Mutating a nanobody against a fasciclin-like protein

The target is a secreted and surface protein containing fasciclin-like repeats, from Bacillaceae.

Target sequence, possibly a single domain: MVETLKGEGPFTVFAPTDEAFNKLLKDLGITADELLARQDLKDILLYHVLPGKVMSGDLKEGMQAQTLAKKNVTISLDPVQVNEANVVTPDVEASNGVIHVIDKVLLPK

Starting nanobody, numbered sequentially along the chain: QVQLQESGGGLVQPGGSLRLSCAASGSISDFAIAGWYRQAPGKQREPVAISDALFALLYAEPVKGRFTISRDNAQNKVYLQMNSLKPEDTAVYYCWLLLLSDSGESWGQGTQVTVSS

All structures and outcomes here are model-based predictions, and none has been tested experimentally.

The first step paired A53L and L54V in CDR2 and was predicted to strengthen binding. The starting nanobody could not be placed on the target with confidence, but this variant could. Its V54 sat against the target's P16, L45 and H48, while L53 grazed V13, A15 and I99. Aliphatic side chains plausibly suited this largely nonpolar patch, though neither mutation could be credited alone. The pair became the baseline.

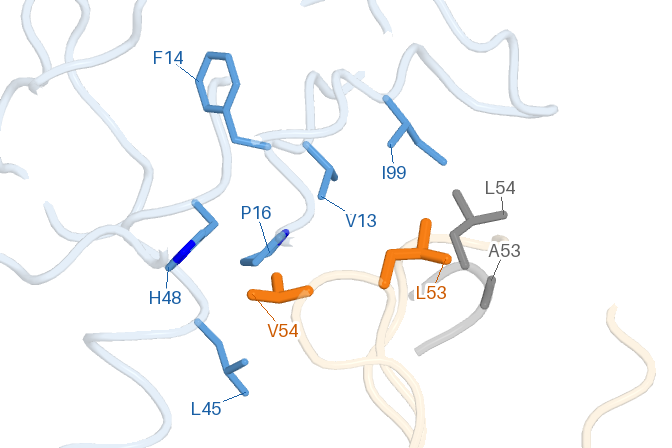
A53L and L54V near target V13, P16, L45 and H48, with the old binder laid onto the new pose (old side chains gray, new ones orange, target residues blue). Throughout, dashed lines are the polar contacts of just the one model drawn; the text goes by what most predictions agree on, which may be fewer bonds.

Next came L100M and E105D in CDR3, together predicted to be neutral. Methionine kept the leucine's contacts with target F11 and L68 and exchanged V49 for L46, but lost a backbone hydrogen bond to E8. The shorter aspartate gave up a salt bridge to target K42. Neither mutation was kept.

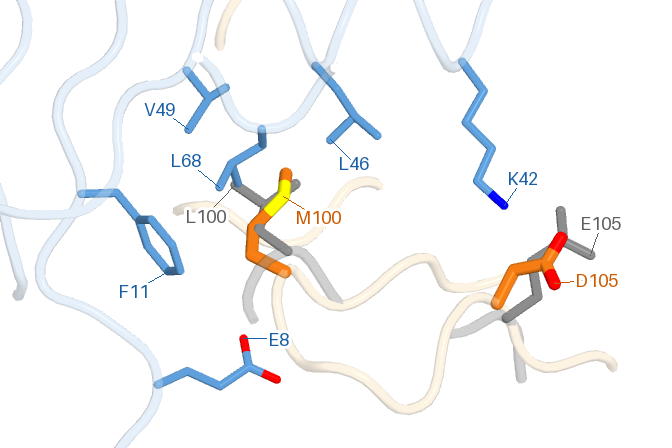
L100M and E105D with target E8, F11, K42, L46, V49 and L68.

D30T, in CDR1, was predicted to weaken binding and was dropped. Threonine hydrogen-bonded to target S95 just as aspartate had. The binder's S101 lost its contact with target E8, but the contacts offered no clear explanation.

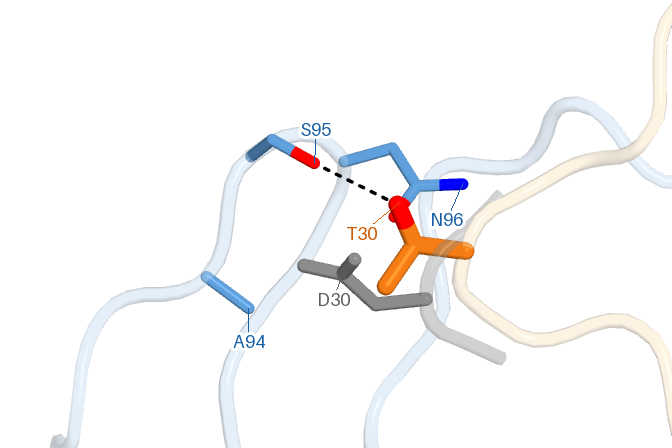
D30T beside target A94, S95 and N96.

Combining A32L in CDR1 with S103A in CDR3 left predicted binding about the same. A32 had only brushed target E8, and leucine found no lasting partner. Position 103, previously free, gained a backbone hydrogen bond to target K42. Elsewhere, binder L98 picked up target L46 and binder S101 lost E8, perhaps an even trade. The baseline stood.

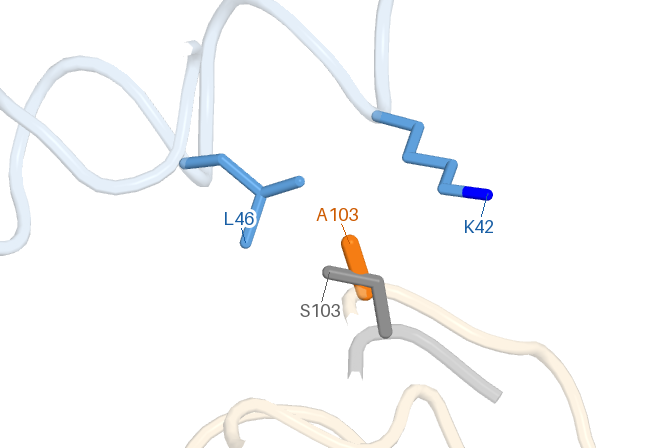
S103A near target K42 and L46.

E105D on its own was predicted to be neutral and was not kept. The salt bridge to target K42 disappeared with nothing in its place, suggesting that this charge pair contributed little.

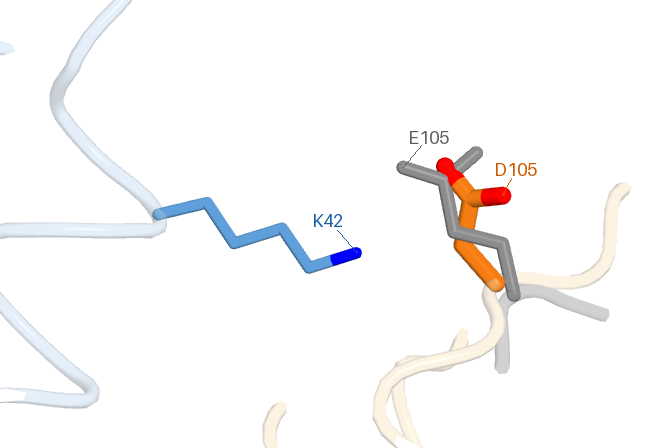
E105D and target K42.

With L58N in CDR2 and L100M in CDR3, the nanobody was predicted to bind more weakly. L58 had rested on target F21 and L36, and L100 on F11, V49 and L68. The variant had no reliable pose and was discarded. Disturbing two hydrophobic contact sites at once may have been too much, but the blame could not be divided.

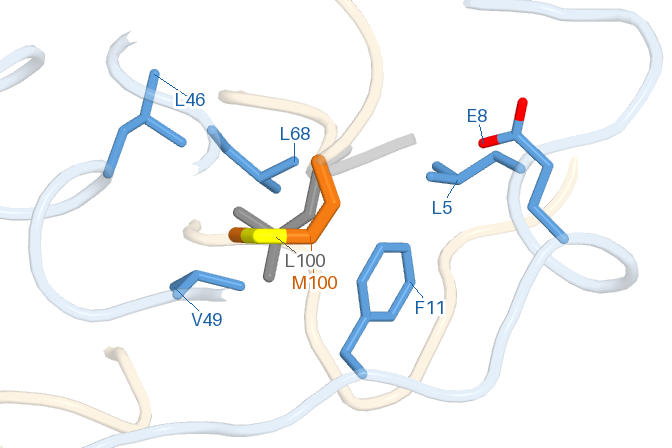
L100M among target E8, F11, L46, V49 and L68.

The CDR1 pair F31G and I33Q was computed to be unfavorable. F31 had covered target F11, V13, A94, N96 and G97, and I33 had touched L45. With the ring removed and the isoleucine made polar, the model could no longer settle on a pose, leaving no new contacts to interpret. Both were set aside.

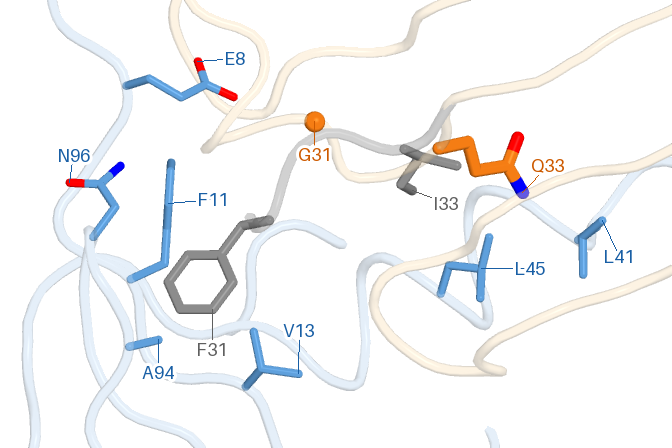
F31G and I33Q near target F11, V13, L45 and N96, with the variant laid onto the earlier design's pose.

A56G, in CDR2, was predicted to be beneficial and joined the baseline. Neither residue made steady contact with the target, so contacts did not explain the gain. Glycine allows backbone angles that alanine disfavors, which may have helped the loop present its neighboring side chains.

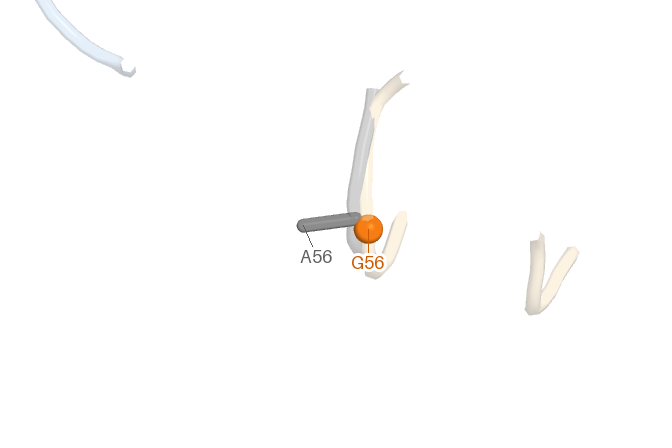
A56G, with no target residue close enough to be drawn.

Introducing S29A in CDR1 with S101Y in CDR3 was predicted to weaken binding. Alanine lacked the hydroxyl of S29, and the hydrogen bond to target E8 vanished. Tyrosine extended position 101's reach from E8 to G7 and F11, but binder F55, L99 and L100 lost target I44, E8 and V49, respectively. The added bulk may have come at the expense of the overall fit, and the pair was dropped.

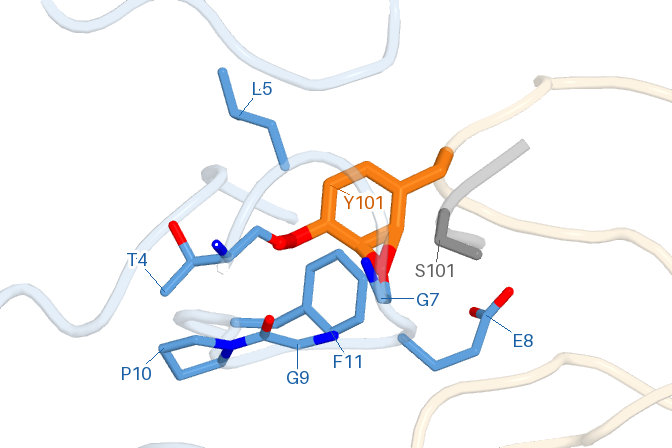
S101Y beside target G7, E8 and F11.

F31A in CDR1 and L100Y in CDR3 were together predicted to be deleterious. Of the phenylalanine's target partners, F11, V13, N96 and G97, alanine retained only F11. Tyrosine kept the leucine's partners and added L46. Binder D30 gained a hydrogen bond to the backbone of target N96, while binder S29 and L99 slipped off E8. Either mutation could have been responsible, and neither was kept.

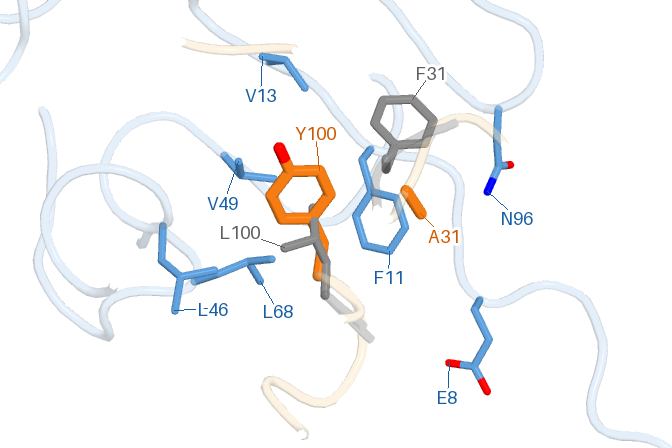
F31A and L100Y with target F11, V13, L46, V49, L68 and N96.

The next step returned to CDR1 with F31N and I33G, and this variant was predicted to bind more tightly. Both positions let go of the target, giving up the ring's patch around F11 and the isoleucine's contact with L45. The pose shifted: binder D30 moved its hydrogen bond from target S95 to N96, framework P47 reached target A37, and binder F55 left target P16. The benefit may have come from this reseating. The pair entered the baseline, showing that the two hydrophobic residues were replaceable, although the choice of replacements seemed to matter.

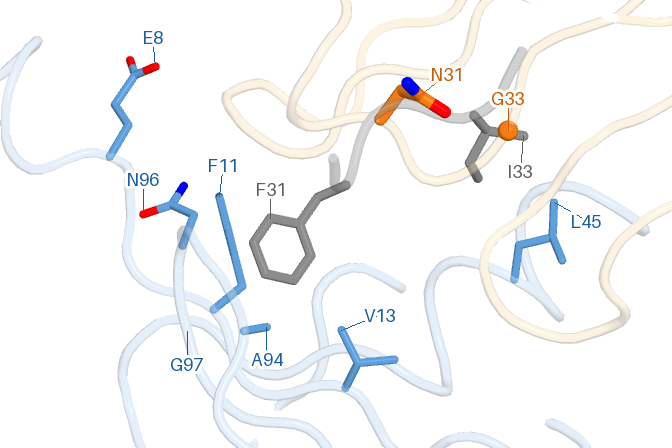
F31N and I33G near target F11, V13, L45 and N96.

F55Y, in CDR2, was computed to be unfavorable. Phenylalanine had nestled among target F21, L35, I44, L45 and V105, and tyrosine exchanged I44 for L41. Its hydroxyl found no hydrogen-bond partner on the target, a likely penalty in such a greasy pocket. F55 stayed.

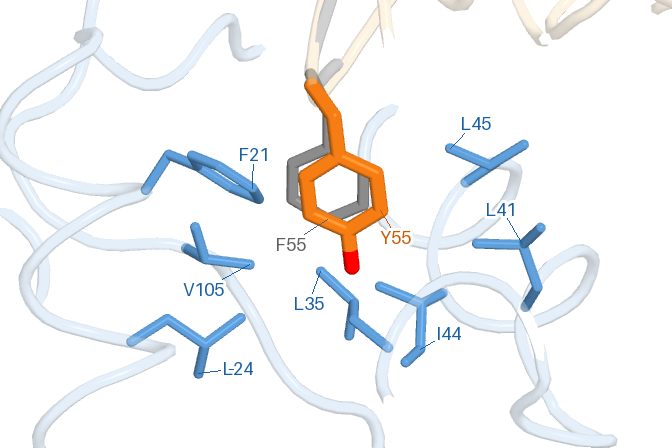
F55Y among target F21, L35, L41, I44, L45 and V105.

S103A alone, in CDR3, made no appreciable difference to predicted binding. Serine had skimmed target L46 and L68, whereas alanine settled against L46, and binder E105 gained contact with target K42. These peripheral additions apparently counted for little, and the baseline was unchanged.

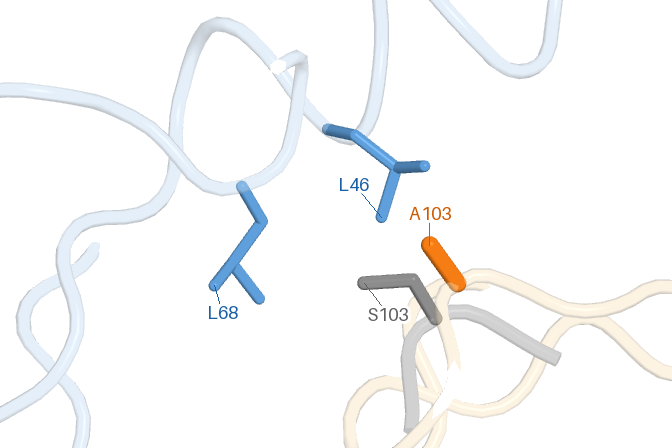
S103A beside target L46 and L68.

L58N was then tried by itself and was predicted to strengthen binding. Asparagine lost the leucine's contact with target F21 but held on to L36. The framework engaged further: its Y37 hydrogen-bonded to the backbone of target L36, and its P47 met target D33. In CDR3, W96 reached target L41. A polar residue at this CDR2 position may have let the nanobody sit closer to the target's helices. The mutation was carried forward; its earlier poor showing had come with L100M and a different baseline.

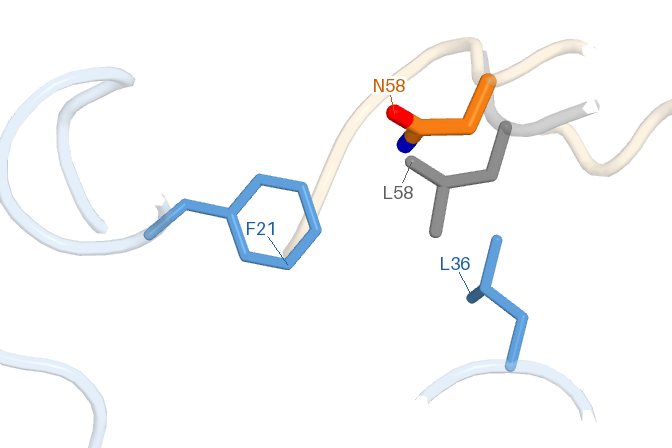
L58N next to target F21 and L36.

The CDR2 swap L53I was predicted to be neutral. Isoleucine kept target V13 but lost V49, suggesting that this strand surface accepted either aliphatic shape. Leucine remained.

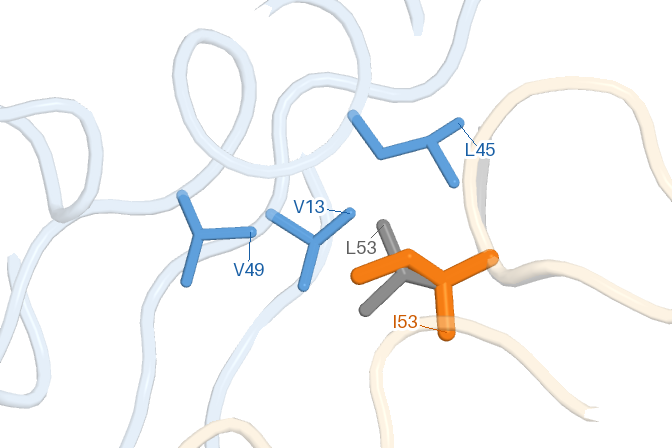
L53I with target V13, L45 and V49.

F55P was predicted to weaken binding severely. Proline left the hydrophobic pocket and only grazed target D18. The pose shifted, bringing binder V54 and L57 onto target F21, while binder Y37 and I50 lost target L36 and binder P47 lost D33. Removing the ring and constraining the backbone probably cost CDR2 its anchor, and the mutation was rejected.

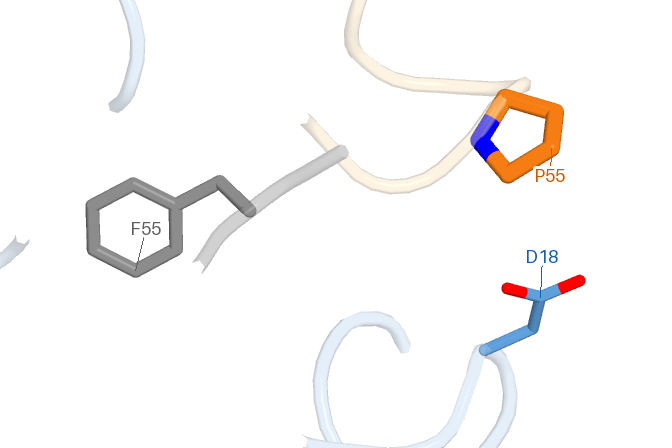
F55P and target D18, with the old binder laid onto the new pose.

Back in CDR1, D30L had essentially no predicted effect on binding. Leucine replaced the hydrogen bond to target N96 with packing against E8 and N96, while binder L100 lost target L68 and binder S101 lost E8. The hydrogen bond appeared dispensable, but the baseline kept its aspartate.

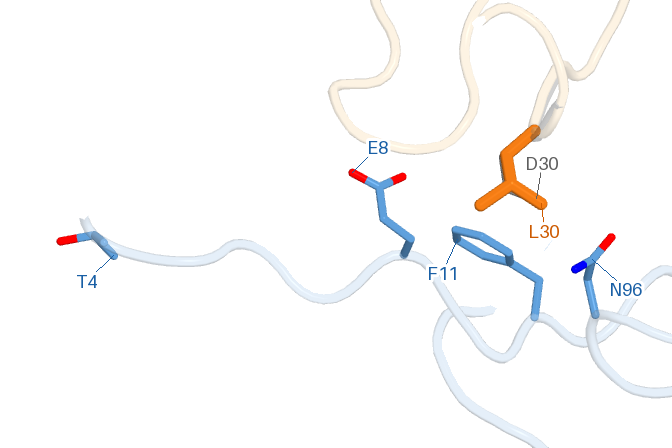
D30L near target E8, F11 and N96.

D30Q was predicted to be neutral. Glutamine preserved the hydrogen bond to target N96 and also leaned against it, while binder S101 again lost target E8. A negative charge seemed unnecessary here, and the mutation was not adopted.

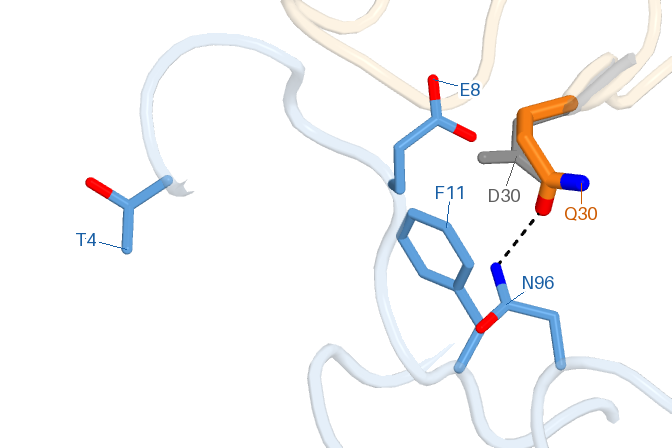
D30Q near target E8, F11 and N96.

The best design overall carried F31N, I33G, A53L, L54V, A56G and L58N. It had a confidently modelled interface and was predicted to bind far more tightly than the starting nanobody.

Its sequence: QVQLQESGGGLVQPGGSLRLSCAASGSISDNAGAGWYRQAPGKQREPVAISDLVFGLNYAEPVKGRFTISRDNAQNKVYLQMNSLKPEDTAVYYCWLLLLSDSGESWGQGTQVTVSS

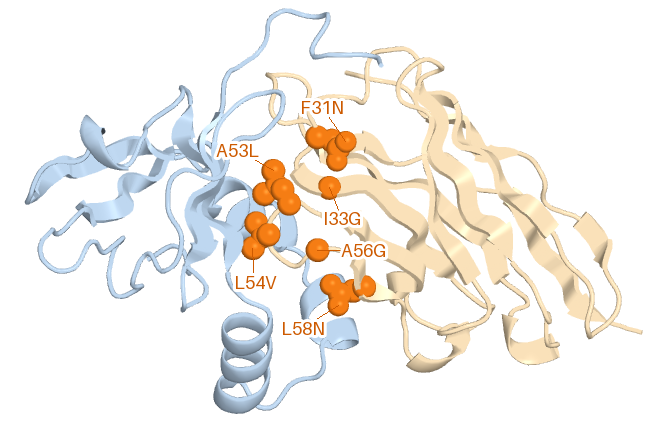
The final complex, with the target pale blue, the binder pale orange and side chains that differ from the start shown as orange spheres.

For this target, the predictions favor a hydrophobic interface centered on CDR2. Binder position 55 wants phenylalanine in the pocket formed by target F21, L35, I44, L45 and V105. Beside it, the favored arrangement has leucine or isoleucine at 53 against target V13, valine at 54 against P16, L45 and H48, and glycine at 56. Asparagine at 58 suits the final pose, in which framework Y37 and P47 meet the target helix around L36. CDR3 extends the nonpolar surface, with W96 and L98 on target L41, L45 and L46, and L100 on F11, V49 and L68, although W96 and L98 were never varied.

The edges appear more forgiving. Asparagine at binder position 31 and glycine at 33 were favored as a pair without touching the target. Position 30 accepted aspartate, glutamine or leucine in the final pose, and the salt bridge to target K42 added little. The predictions argue against tyrosine and especially proline at 55, and against threonine at 30 in the earlier pose. They also call for caution with tyrosine at 100 or 101, each of which added contacts but appeared only in pairs predicted to bind more weakly.